User: The target is a bacterial very short patch repair endonuclease: MTDVVSSEKRSQMMSGIRSKNTGPEMIVRRELHARGFRYRLHAKELPGKPDLVFPRYRCVVMVHGCFWHGHDCHLFKLPGTRVDFWLAKINRNRQRDIEVREALQAQSWRVLEVWECDLRASKKFGYIPLVDRIENWICAEGT
The starting design is a 63-residue minibinder: SDKDEEGLREFVRNFENMEDDGASPEEIRDLFDMFRELFEEQGLSEEAFEMLDKLRELFEAEQ

Predicted structure:
Amino acid sequence: MTDVVSSEKRSQMMSGIRSKNTGPEMIVRRELHARGFRYRLHAKELPGKPDLVFPRYRCVVMVHGCFWHGHDCHLFKLPGTRVDFWLAKINRNRQRDIEVREALQAQSWRVLEVWECDLRASKKFGYIPLVDRIENWICAEGT
Amino acid sequence: SDKDEEGLREFVRNFENMEDDGASPEEIRDLFDMFRELFEEQGLSEEAFEMLDKLRELFEAEQ
């Protein structure tokens, strides 16, 4: 009884956290919706539980934190302590990203990665260029 | 806040990945410690710390 209840509470709490929206991500979603795109959020049934799923276009958008996914950009800095542990975790995340992309592609999903640094730049310089790039990518699949 | 939500989402993603990989309870405790350190470094809110602490509490109750 107690263990089952604790596991259920933890799962519910983690599911709620996973589905919460960041400010920049919310702005991008709102602009895409205003442009007529319809999407599902955090599809649990798909590999990697993609942040945005566009069924009409058979594509997904993954939003990645630059540190935890090891993005080669200015936001990636390793802590000065426990370097081997941090690197091992980041490298496992990078490998998992490859596995997720391959699993999604094997199910005929196209995958776009949007990085934290893209979102931060958009917060500073405006979101229209980022939203335009996402729209163009979504719509370009059938050339 | 945006930092709070992103930090907690990354924690959940890493926690679930580690569970899928069969991580030991000790490895998961290390993850909690690492994220608490990162939250301090990035200046996340008291609410984010409370959420992380509550998740740790629930995890420990299962052990």
How does it sit?

Expert: All structures and outcomes here are computed predictions, not measurements. Binder helices 1 and 3 cover target Met13, Met14 and Ile17, while helix 2 meets target Trp68, Phe85 and Trp86. Salt bridges flank these hydrophobic patches.

User: Binder Arg9 touches target Ile17 and pairs with Glu25 and Asp51; binder Glu10 contacts target Gly65 and Trp68. Do p.Arg9Met and p.Glu10Asp disrupt association?

Expert: Yes, predicted association suffers, so the start remains the working design. Met9 reaches target Arg18 and Asn21 but forms no salt bridges, and Asp10 sits near target Glu116, possibly repelling it.

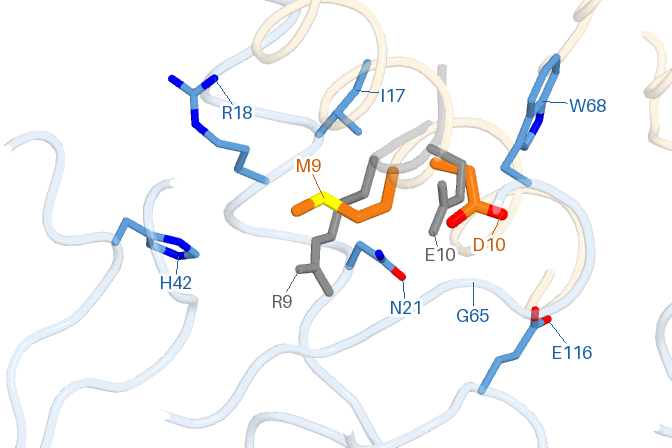
p.Arg9Met and p.Glu10Asp (old gray, new orange) near target Arg18, Trp68 and Glu116 (blue). The close-ups each come from a single predicted structure, whose polar contacts are dashed; some don't hold up in repeat predictions, and the text doesn't count them.

User: Binder Glu5 grazes target Asn21 and Thr22; binder Met34 lies against target Trp68, Phe85 and Trp86. Tell me whether p.Glu5Met with p.Met34Ala improves predicted affinity.

Expert: Yes, predicted affinity improves, and both are kept. Met5 rests on target Lys20, while Ala34 retains target Phe85 and Trp86. Added packing or reduced crowding could be responsible.

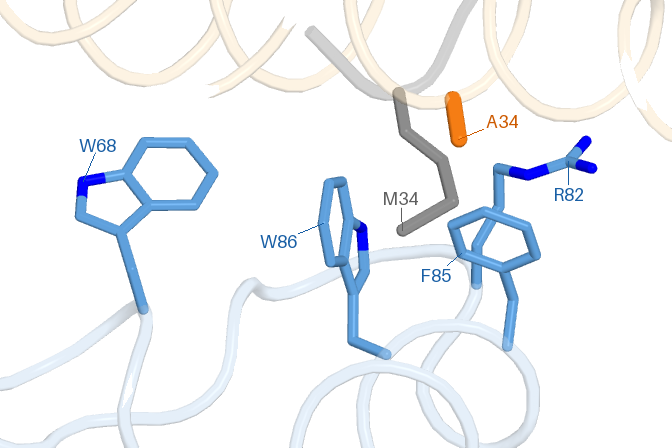
p.Met34Ala beside target Trp68, Phe85 and Trp86.

User: Binder Asp2 touches target Thr22 and hydrogen-bonds to Gly23's backbone; binder Phe35 contacts target Trp68 and Trp86. Report the expected outcome of p.Asp2Thr with p.Phe35Lys.

Expert: Likely impaired relative to the working design. Both replacements make only glancing contact, and charged lysine probably suits the tryptophans poorly.

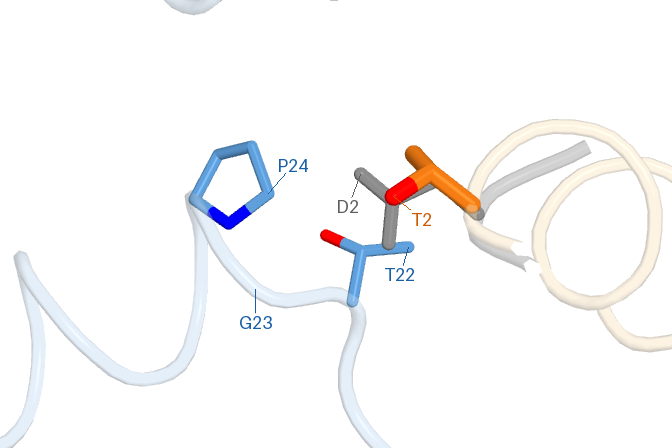
p.Asp2Thr near target Thr22, Gly23 and Pro24.

User: Binder Met51, Lys54 and Leu55 surround target Met13. Weaker or stronger with p.Met51Ser, p.Lys54Leu and p.Leu55Tyr?

Expert: Much weaker, as modelled. Leu54 and Tyr55 maintain contact, but Ser51 gives up target Met13 and Ile17. Lost hydrophobic cover or tyrosine's bulk may be the cost.

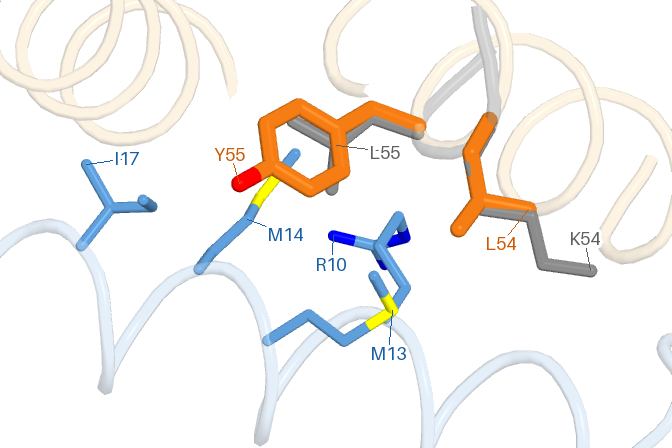
p.Lys54Leu and p.Leu55Tyr beside target Met13 and Met14.

User: Binder Arg9 now bonds to target Glu25 and Lys20's backbone; binder Glu41 contacts target Pro79 and Gly80. Is p.Arg9Asn with p.Glu41Ile an improvement?

Expert: No, a predicted regression. Asn9 bonds to target Ile17's backbone and Ile41 retains target Pro79, which probably cannot repay the lost salt bridge and hydrogen bonds.

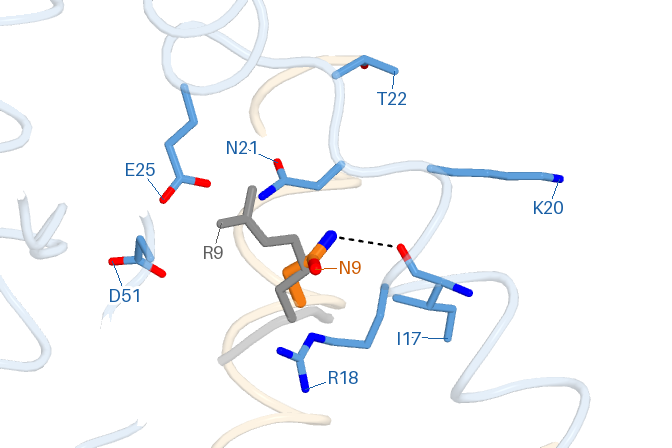
p.Arg9Asn near target Ile17, Lys20 and Glu25.

User: Binder Asp30 skims target Arg82 and Phe85; binder Phe35 meets both target tryptophans. With p.Asp30Gln and p.Phe35Tyr, would the binder hold more firmly?

Expert: No, about as firmly in the prediction, so neither is kept. Gln30 stays peripheral and Tyr35 retains target Trp86, suggesting another aromatic ring is tolerated.

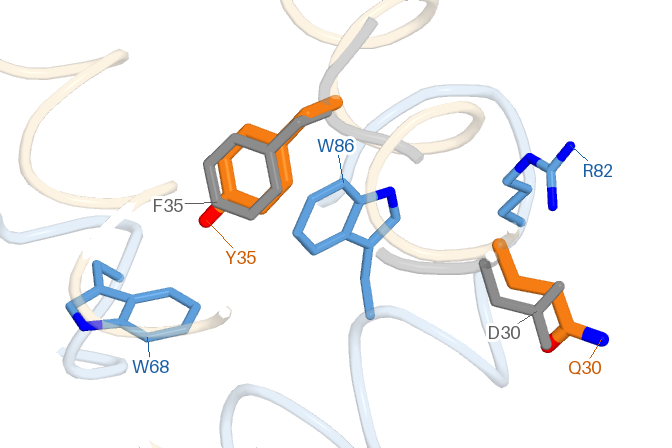
p.Asp30Gln and p.Phe35Tyr near target Trp68, Arg82 and Trp86.

User: Binder Glu10, Glu16 and Lys54 contact target Trp68, Arg18 and Met13, respectively. Do p.Glu10Ile, p.Glu16Gln and p.Lys54Asn disrupt association?

Expert: Yes, predicted association is severely disrupted. Ile10 and Asn54 keep those partners, but neutral Gln16 loses the salt bridge to target Arg18, a plausible cause that this trial cannot isolate.

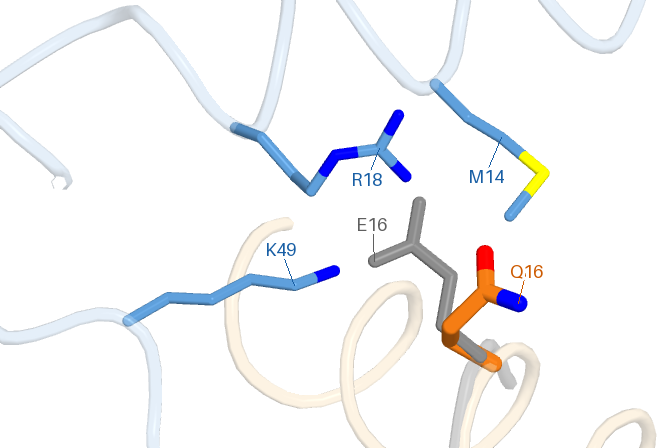
p.Glu16Gln near target Met14, Arg18 and Lys49.

User: Binder Leu55 covers target Met13 and Met14; binder Leu58 lines target Ser6, Lys9 and Arg10. Does p.Leu55Phe with p.Leu58Lys improve predicted affinity?

Expert: No, predicted affinity drops sharply. Phe55 still meets both methionines but may crowd them, while Lys58 brings a potentially repulsive charge against target Arg10.

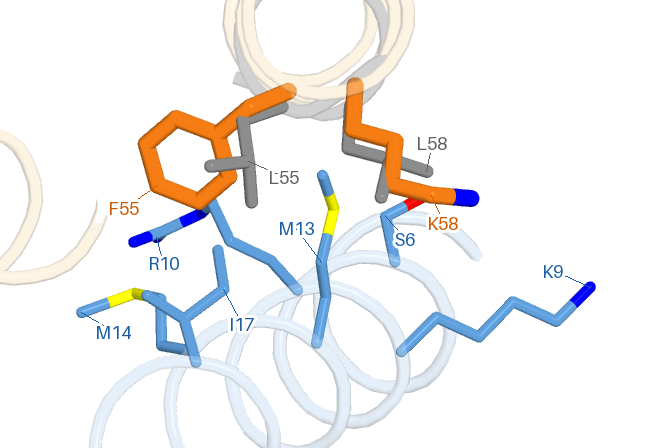
p.Leu55Phe and p.Leu58Lys beside target Arg10, Met13 and Met14.

User: Binder Glu19 pairs with target Arg10; binder Ala61 hardly reaches target Asp3 and Ser6. Report the expected outcome of p.Glu19Gln with p.Ala61Lys.

Expert: Likely comparable to the working design, which stays. Both replacements only brush the target, so that salt bridge appears dispensable.

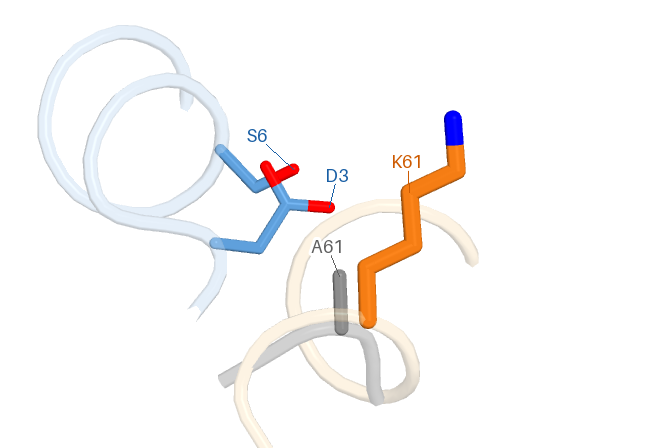
p.Ala61Lys near target Asp3 and Ser6.

User: Binder Glu10 and Phe35 share target Trp68; binder Gln63 grazes target Met1. Weaker or stronger with p.Glu10Lys, p.Phe35Leu and p.Gln63Met?

Expert: Weaker, by prediction. Lys10 adds target Gly65, Leu35 keeps both tryptophans, and Met63 has no stable partner. The contacts offer no clear explanation.

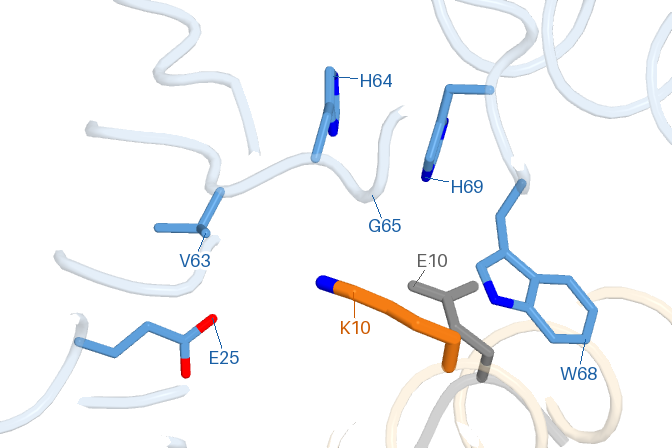
p.Glu10Lys beside target Gly65 and Trp68.

User: Binder Asp30 skims target Arg82 and Phe85; binder Ala34 rests on target Phe85 and Trp86. Is p.Asp30Val with p.Ala34Trp an improvement?

Expert: No, a computed regression. Val30 engages all three target residues, but Trp34 moves to target Phe67 and Pro79. The pose shifts, perhaps to accommodate tryptophan, and binder Asp2 and Arg9 lose hydrogen bonds to the target backbone.

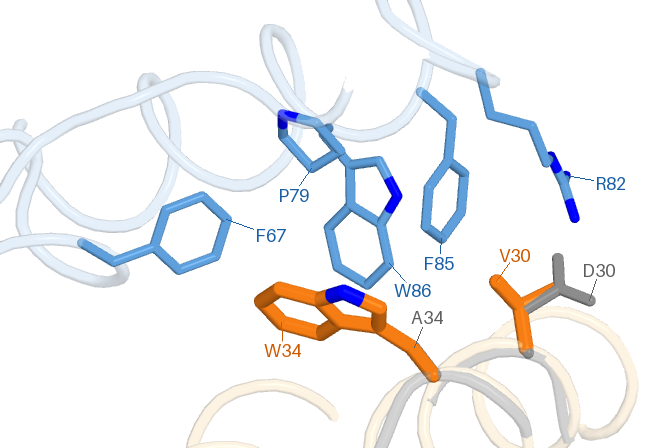
p.Asp30Val and p.Ala34Trp near target Phe67, Pro79 and Phe85, with the old binder overlaid on the new pose.

User: Binder Asn14 leans on target Lys89; binder Ile28 has no consistent target contact. With p.Asn14Ser and p.Ile28Met, would the binder hold more firmly?

Expert: Yes, more firmly in the prediction, and both carry forward. Ser14 hydrogen-bonds to target Lys89, which binder Leu31 now also touches. That may explain the gain, although Met28, still without a partner, could help indirectly.

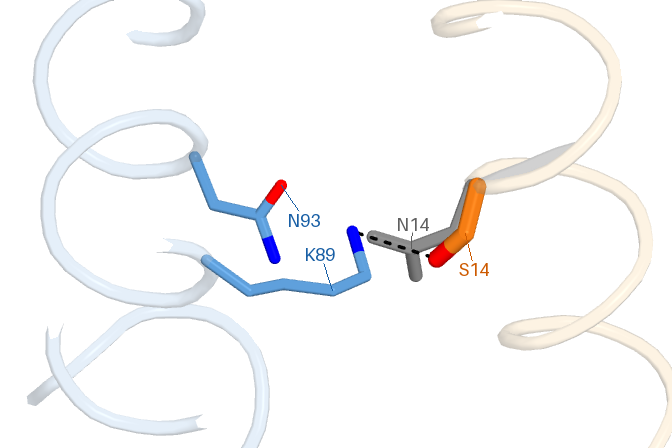
p.Asn14Ser near target Lys89 and Asn93.

User: Binder Asp21 pairs with target Arg92 and Arg96; binder Phe59 brushes target Arg10. Do p.Asp21Ser and p.Phe59Met disrupt association?

Expert: Yes, modelled association is greatly disrupted. Ser21 merely grazes target Lys89, Met59 stays marginal, and the binder repositions. Losing the salt bridges probably matters, though Phe59 might also support the binder's fold.

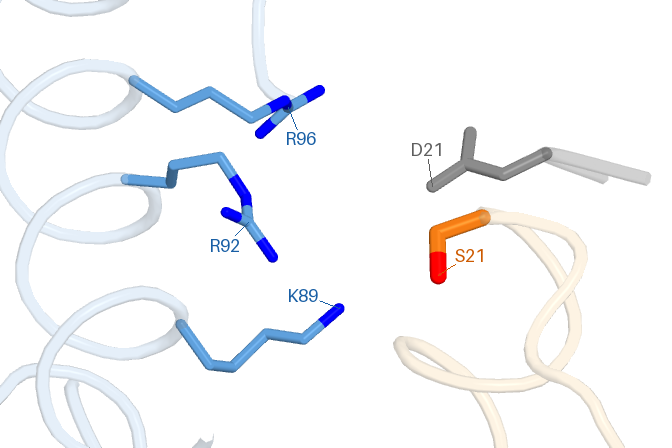
p.Asp21Ser near target Lys89, Arg92 and Arg96.

User: Binder Phe35 and Leu38 both contact target Trp68 and Trp86. Tell me whether p.Phe35Met with p.Leu38Gln improves predicted affinity.

Expert: No, predicted affinity drops. Met35 retains only target Trp68, while Gln38 meets target Pro79 and Trp86, probably leaving the aromatic patch less well covered.

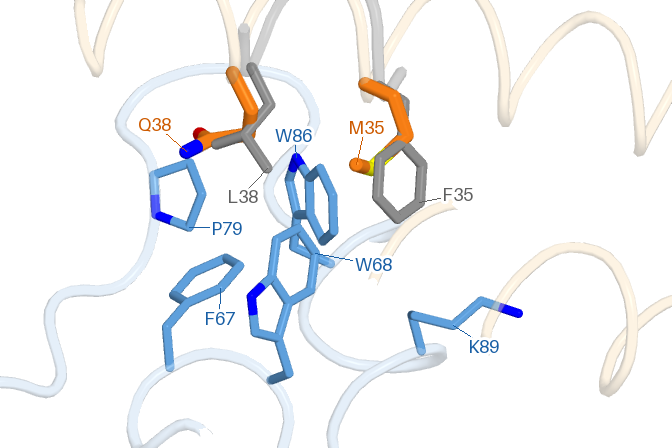
p.Phe35Met and p.Leu38Gln beside target Trp68, Pro79 and Trp86.

User: Binder Glu10 touches target Trp68; binder Glu19 pairs with target Arg10. Report the expected outcome of p.Glu10Leu with p.Glu19Ser.

Expert: Likely heavily impaired relative to the working design. Leu10 adds target Phe67, Ser19 disengages, and binder Asp2 loses target Thr22 and Gly23. Since Glu19's salt bridge seemed dispensable earlier, its loss hardly explains so large a decline.

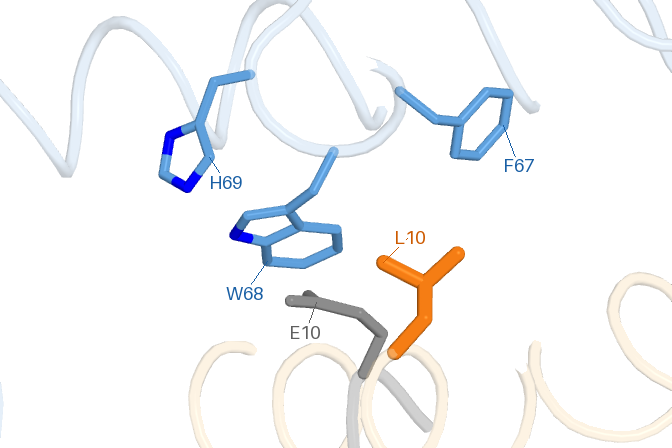
p.Glu10Leu beside target Phe67, Trp68 and His69.

User: Binder Glu10 touches target Trp68, binder Asn17 meets target Arg96, and binder Leu38 contacts target Trp68, Pro79 and Trp86. Weaker or stronger with p.Glu10Ser, p.Asn17His and p.Leu38Gln?

Expert: Stronger, as predicted, and all three are kept. In a shifted pose, Ser10 makes little contact, His17 takes up target Trp68, and Gln38 meets target Phe67 and hydrogen-bonds to Lys77's backbone. Gln38 also appeared in a losing trial, so its value may depend on the accompanying mutations.

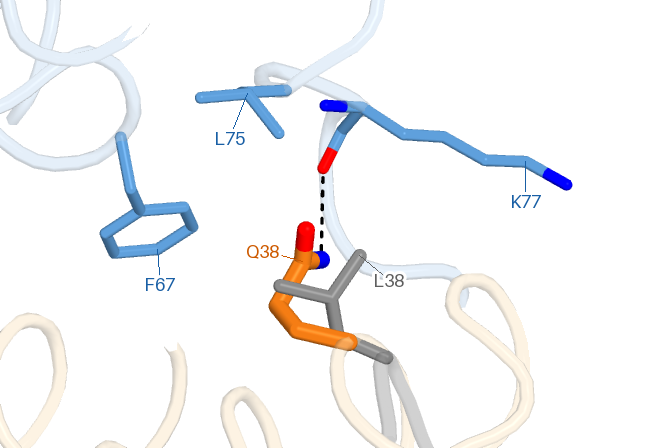
p.Leu38Gln near target Phe67, Leu75 and Lys77, with the old binder overlaid on the new pose.

User: Binder Asp2 now pairs with target Lys123, binder Gln38 holds target Phe67 and Lys77, and binder Phe59 brushes target Arg10. Are p.Asp2Lys, p.Gln38Met and p.Phe59Ala an improvement together?

Expert: No, a large predicted regression. Lys2 forfeits the salt bridge, Met38 retains target Phe67 without the backbone hydrogen bond, and Ala59 stays peripheral. Either polar loss, or poorer packing within the binder, could contribute.

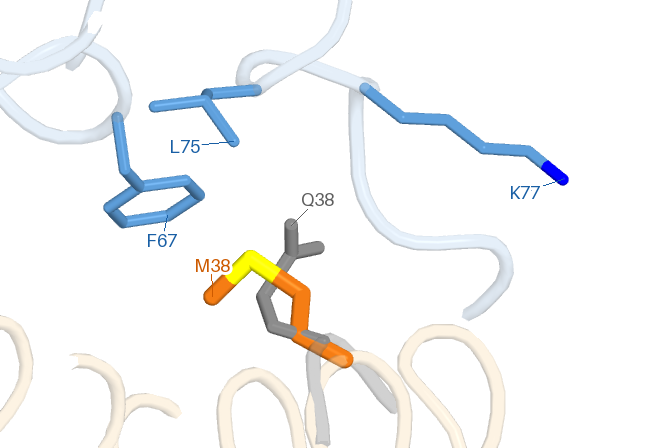
p.Gln38Met near target Phe67, Leu75 and Lys77.

User: Which design is best overall?

Expert: The one combining p.Glu5Met, p.Glu10Ser, p.Asn14Ser, p.Asn17His, p.Ile28Met, p.Met34Ala and p.Leu38Gln. It has a confidently modelled interface and is predicted to bind far better than the start: SDKDMEGLRSFVRSFEHMEDDGASPEEMRDLFDAFREQFEEQGLSEEAFEMLDKLRELFEAEQ

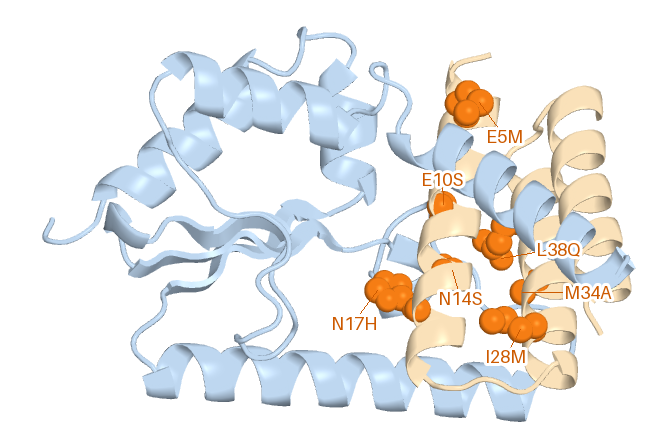
The final complex, with target pale blue, binder pale orange and mutated side chains as orange spheres.

User: What does this target want from a binder?

Expert: The predictions favor nonpolar cover for target Met13, Met14 and Ile17, supplied by binder Met5, Val12, Met51 and Leu55, with Leu58 alongside. Against target Phe67, Trp68 and Trp86, they favor binder His17, a small residue at 34, an aromatic at 35 and, in the final pose, a hydrogen-bonding glutamine at 38. They also favor acids facing basic residues: binder Asp2 at target Lys123, binder Glu16 at target Arg18, and binder Asp21 at target Lys89 and Arg96.

In the binder, they disfavor removing those acids, replacing Arg9 or Phe59, or introducing tryptophan at 34, serine at 51, aromatics at 55 or lysine at 58. Every trial combines mutations, so each preference at a single position remains an inference.